The starting design was a 92-residue minibinder that laid its β-sheet against a helix of the target, a Pseudoalteromonas protein containing a regulator of ribonuclease activity B domain.

Target sequence: MTDTHTWPADADGEVLKVLDERGFDFGSTHTIEFYLEFKTWPLSEHQQNEISEKLHGADFIESDPEDIELGDAPGYVLFTTQNKVTHEFVGQEQVRLSKLVAHLDGTCNSWAVCSPCGG

Starting binder: NLVLDLIKAKKLTFRNSESRRKLLEAEIIEEEENKLVLRYKDDGYVYLREIFVTKDEDGKLRYSMVEYVYPEDESEDDSDYDFKVFIIKEIV

Nothing here was measured: the structures were predicted, and each effect on binding was a computational judgment of the modelled interface.

Binder Phe52, Val66, Val85 and Ile87 covered a hydrophobic patch formed by target Val15, Val18, Leu19 and Trp111. Around it, binder Glu50 and Tyr68 held target Arg22, while binder Arg15 and Lys89 formed salt bridges with target Glu37. Each mutant was compared with the reference, the best design up to that point.

Under Met65→Gln and Lys89→Arg, the interface was predicted to become stronger. Binder position 65 had no lasting target contact in either form. Arg89 traded the salt bridge to target Glu37 for a hydrogen bond to Gln94 and a backbone pairing with Asn109, which made it the likelier contributor, though it was not tested alone. Both replacements entered the reference.

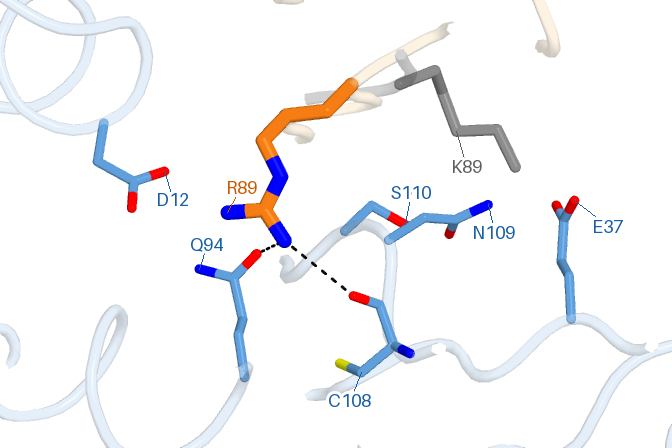
Lys89→Arg near target Glu37, Gln94 and Asn109, with the old side chain gray, the new one orange and target residues blue. Only one of the repeated predictions is pictured each time, with dashes for its possible hydrogen bonds; some don't hold up in repeat predictions, and the text doesn't count them.

Thr13→His with Phe83→Gln — computed call: worse. Binder His13 contacted target Gly71 in place of Asp72. Gln83 kept the backbone hydrogen bond to target Ser115 but lost the ring's packing against Leu19, Arg22 and Phe24, suggesting that a polar amide filled this site poorly.

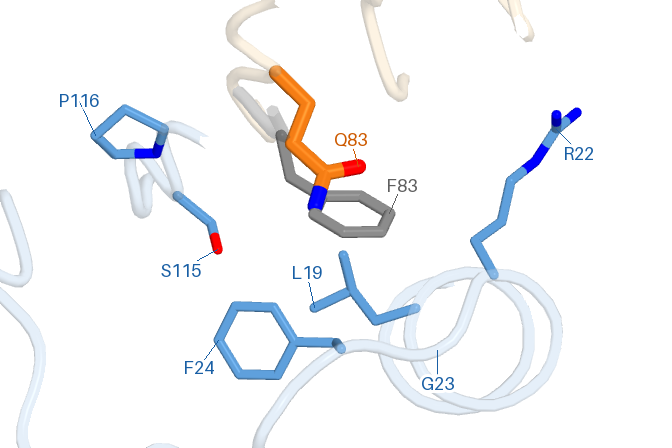
Phe83→Gln beside target Leu19, Arg22, Phe24 and Ser115.

As for Asp56→Arg and Val85→Arg, this mutant was predicted to bind more loosely. Binder position 56 let go of target Asp10 and Ala11. Val85 had nestled among target Val15, Leu19, Trp111 and Val113, pairing with the Val113 backbone; arginine only grazed that strand, probably too long and charged for the site.

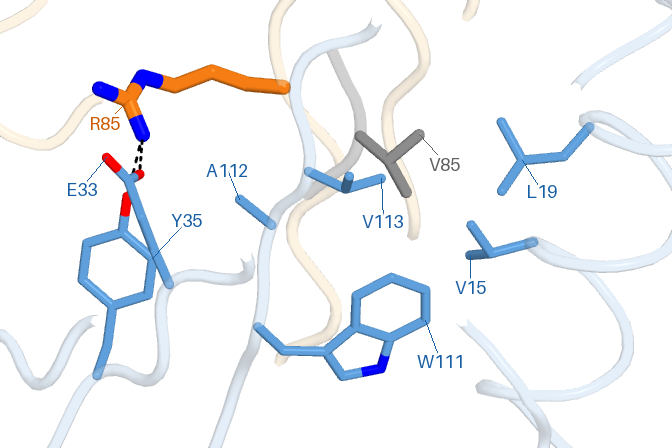
Val85→Arg with target Val15, Leu19, Trp111 and Val113.

The affinity of the Ser17→Tyr, Phe83→Asn mutant was estimated to be lower than that of the reference. Binder position 17 lost its backbone hydrogen bond to target Asp67. Asn83 retained neither the hydrophobic packing nor the pairing with target Ser115, again consistent with a need for nonpolar bulk.

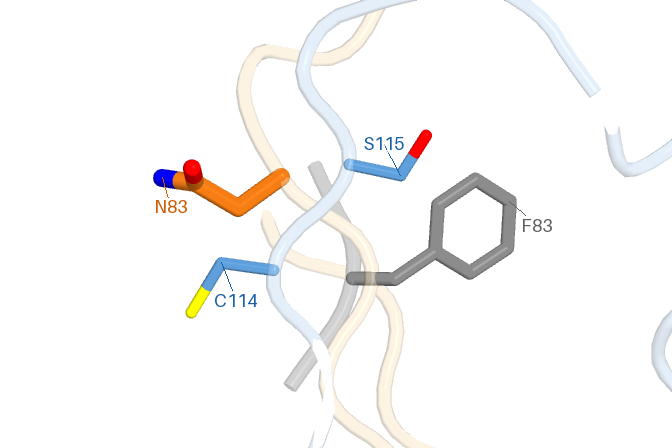
Phe83→Asn near target Cys114 and Ser115, with the old binder overlaid on the new pose.

Once Arg20→Met and Asp82→Leu were made, the binder was expected to grip more loosely than the reference. Met20 still rested on target Leu70 but could not reproduce arginine's salt bridges to Asp67 and Asp72. Binder position 82 stayed peripheral, so the missing positive charge seemed the likelier cause.

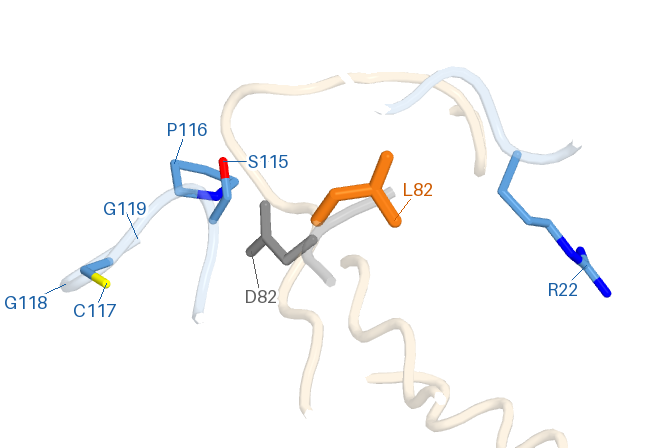
Asp82→Leu near target Arg22, Ser115 and Pro116.

Under Lys10→Met and Arg89→Lys, the modelled interface became neither stronger nor weaker, and the reference stood. Binder Met10 lost a hydrogen bond to the backbone of target Glu69 but stayed against Leu70. Lys89 returned to target Glu37, while binder Arg62 took over bonds to target Gln94 and Asn109, perhaps compensating.

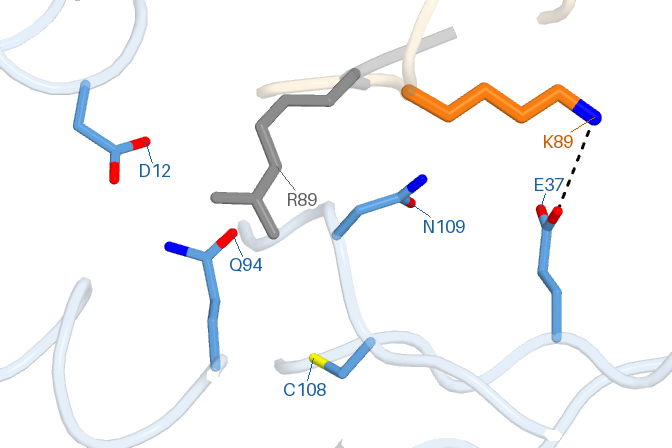
Arg89→Lys among target Glu37, Gln94 and Asn109.

Thr13→Pro with Phe83→Thr — predicted verdict: worse. Binder Pro13 came away from target Asp72. Thr83, like glutamine before it, preserved the backbone bond to target Ser115 without the surrounding packing, so strand pairing alone appeared insufficient.

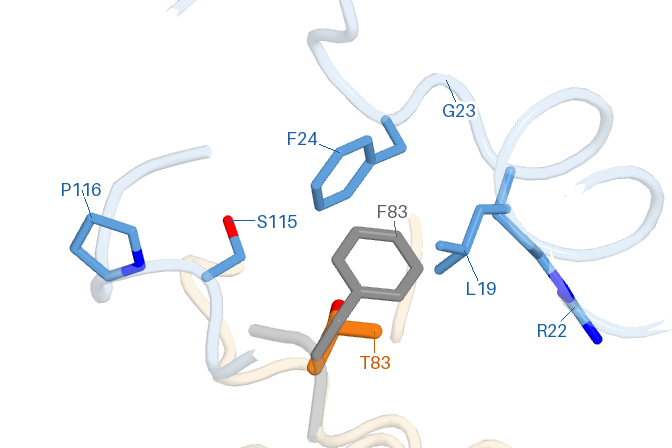
Phe83→Thr beside target Leu19, Arg22, Phe24 and Ser115.

With Lys10→Val and Arg89→Lys, the prediction was looser binding. Binder Val10 reached neither Glu69 nor Leu70 of the target, and binder residues 13 to 15 lost contacts with target Asp72. This time Lys89 formed no salt bridge. Only position 10 distinguished this mutant from the methionine version, suggesting that a long side chain served there better than a short, branched one.

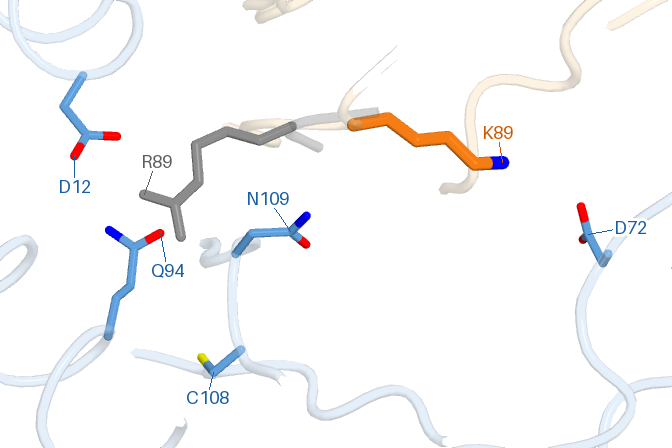
Arg89→Lys with target Asp72, Gln94 and Asn109.

The mutant combining Arg15→His, Lys84→Arg, Ile87→Gly and Ile88→Ser had a higher estimated affinity than the reference. Binder His15 stayed on target Tyr35 and Tyr76 without the Glu37 salt bridge, and binder Arg84 made only glancing contact. Gly87 gave up side-chain packing but remained paired with target Trp111, while binder Ser88 hydrogen-bonded to target Asp12 through both backbone and side chain. The smaller residues may have let this loop settle closer, although no replacement was isolated. All four were carried forward.

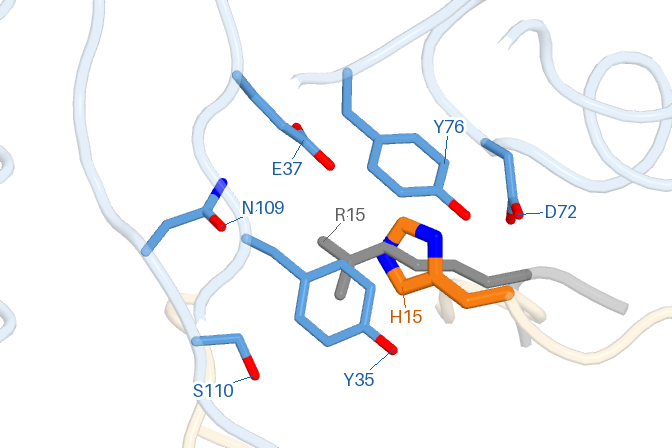
Arg15→His near target Tyr35, Glu37 and Tyr76.

After Ser17→His and Val85→Glu, the computed grip was looser than the reference's. Binder His17 gained packing on target Asp64 and Asp67, but Glu85 lost its hydrophobic seat and the backbone bond to target Val113. Charge of either sign now looked unsuitable at binder position 85.

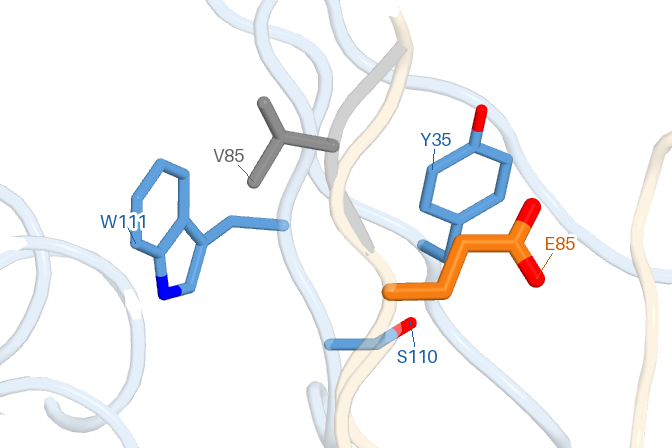
Val85→Glu near target Tyr35, Ser110 and Trp111, with the old binder overlaid on the new pose.

Under Phe52→Tyr and Phe86→Tyr, the interface was predicted to become far weaker. Binder Phe52 had covered target Glu14, Val15 and Val18, whereas tyrosine merely brushed Val18. Binder Tyr86 gained packing on target Ala112, so the more plausible problem was a hydroxyl forced against the nonpolar face of the target helix.

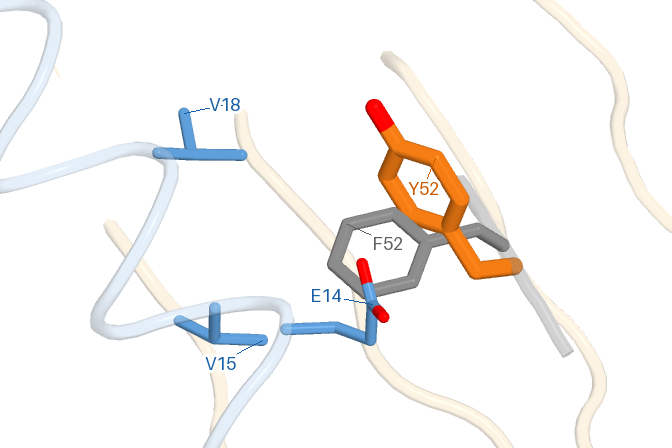
Phe52→Tyr facing target Glu14, Val15 and Val18.

Ser88→Gly with Arg89→Thr — computed call: far worse. Binder Gly88 lost the hydrogen bonds to target Asp12. Thr89 bonded to target Ser110 but gave up the Glu37 salt bridge that arginine made in this reference. Neighbouring polar anchors had gone together, and their shares could not be separated.

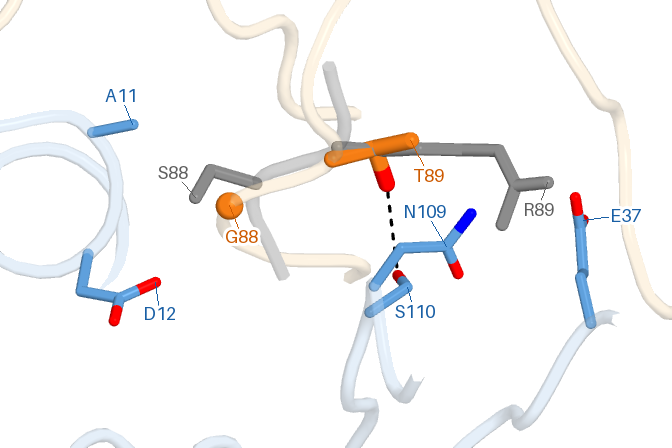
Ser88→Gly and Arg89→Thr near target Ala11, Asp12, Glu37 and Ser110.

As for Ser17→Pro, Arg20→Lys, Val85→Ala and Ser88→Tyr, much looser binding was predicted. Binder Pro17 and Lys20 both engaged the acidic stretch around target Asp67. Ala85 kept its backbone pairing but no longer packed against target Trp111 or Val113, and binder Tyr88 lost the bonds to target Asp12. These last two replacements offered the readiest explanation.

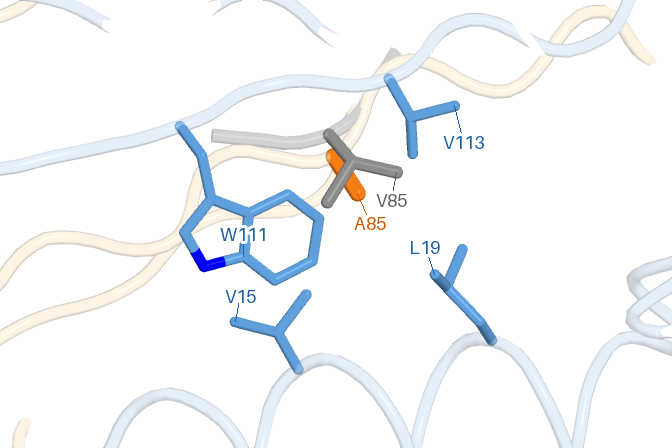
Val85→Ala with target Val15, Leu19, Trp111 and Val113.

The affinity of the His15→Arg, Val69→Tyr mutant was estimated to exceed that of the reference. Binder Arg15 recovered its salt bridge to target Glu37 while still lying against Tyr35 and Tyr76. Binder Tyr69 only skimmed target Pro116. Both were kept, and the result hinted that histidine had been a passenger in the earlier gain.

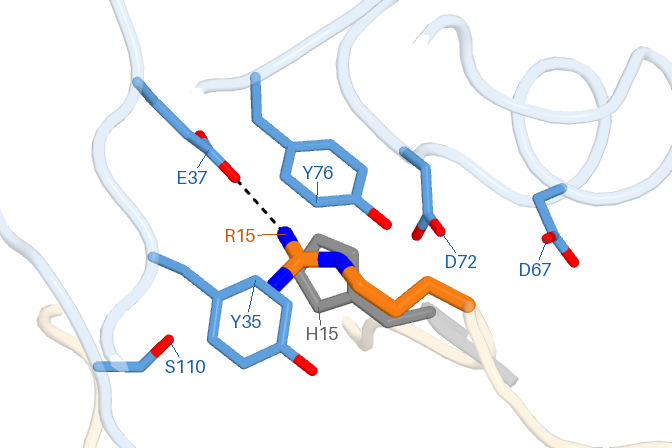
His15→Arg near target Tyr35, Glu37 and Tyr76.

Once Thr54→Val, Tyr68→Leu, Asp82→Glu and Ser88→Tyr were made, the binder was expected to grip far more loosely. Val54 added contact with target Glu14, but Leu68 could not hydrogen-bond to target Arg22, and Glu82 left target Pro116. Binder Tyr88 again forfeited the bonds to target Asp12, and binder Val85 lost its backbone pairing.

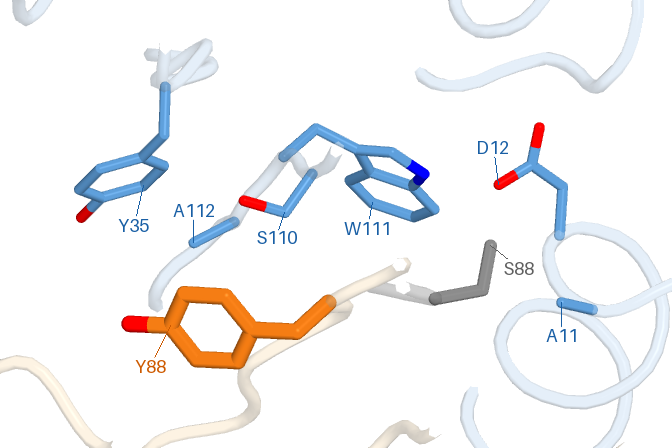
Ser88→Tyr near target Ala11, Asp12 and Ser110.

Under Lys10→Arg, Tyr81→Lys, Phe83→Pro and Gly87→Pro, the predicted interface became far weaker, and the binder sat differently. Arg10 gained a salt bridge to target Asp72, but binder positions 81 and 83 disengaged, and Pro87 ended up by target Cys117 and Gly118. Proline lacks a backbone NH and restricts the chain, which probably disrupted the pairing with target Ser115 and Trp111.

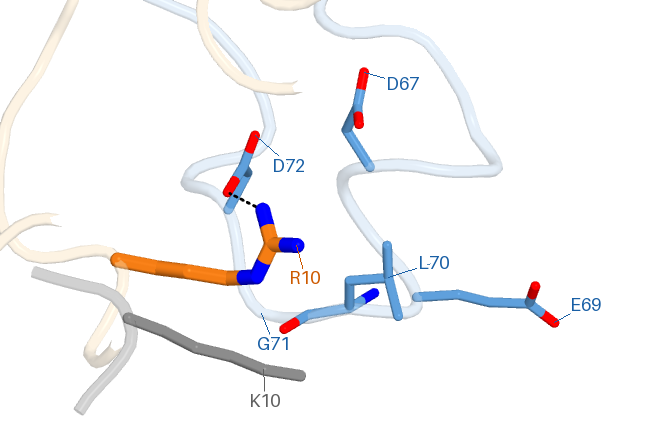
Lys10→Arg beside target Glu69, Leu70, Gly71 and Asp72.

The best design overall was the reference reached with His15→Arg and Val69→Tyr. It differed from the start by Met65→Gln, Val69→Tyr, Lys84→Arg, Ile87→Gly, Ile88→Ser and Lys89→Arg, and was predicted to bind far better, with a confidently modelled interface.

Final binder: NLVLDLIKAKKLTFRNSESRRKLLEAEIIEEEENKLVLRYKDDGYVYLREIFVTKDEDGKLRYSQVEYYYPEDESEDDSDYDFRVFGSREIV

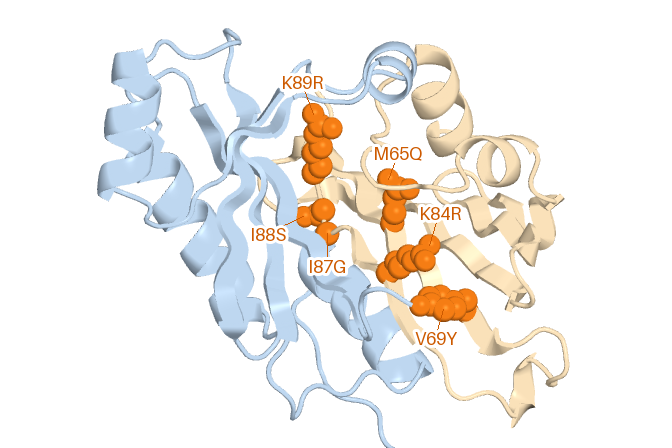
The final complex, with the target pale blue, the binder pale orange and side chains differing from the start as orange spheres.

The predictions favored a binder whose backbone paired with the target strand from Trp111 to Ser115, through binder positions 83, 85 and 87. Beside that pairing they favored a nonpolar core of binder Phe52, Phe83 and Val85, covering target Val15, Val18, Leu19, Phe24 and Trp111. At the rim, the preferred binder had a compact Gly87 and Ser88 loop bonding to target Asp12, arginines at 15, 20 and 89 facing target Glu37 and Asp67, a long side chain at 10 reaching target Leu70, and Glu50 and Tyr68 holding target Arg22.

Because replacements came in groups, these preferences remained inferences. On the binder, the predictions argued against polar residues at 83, charge or lost bulk at 85, a hydroxyl on the ring at 52, removal of Ser88, and proline where the backbones paired.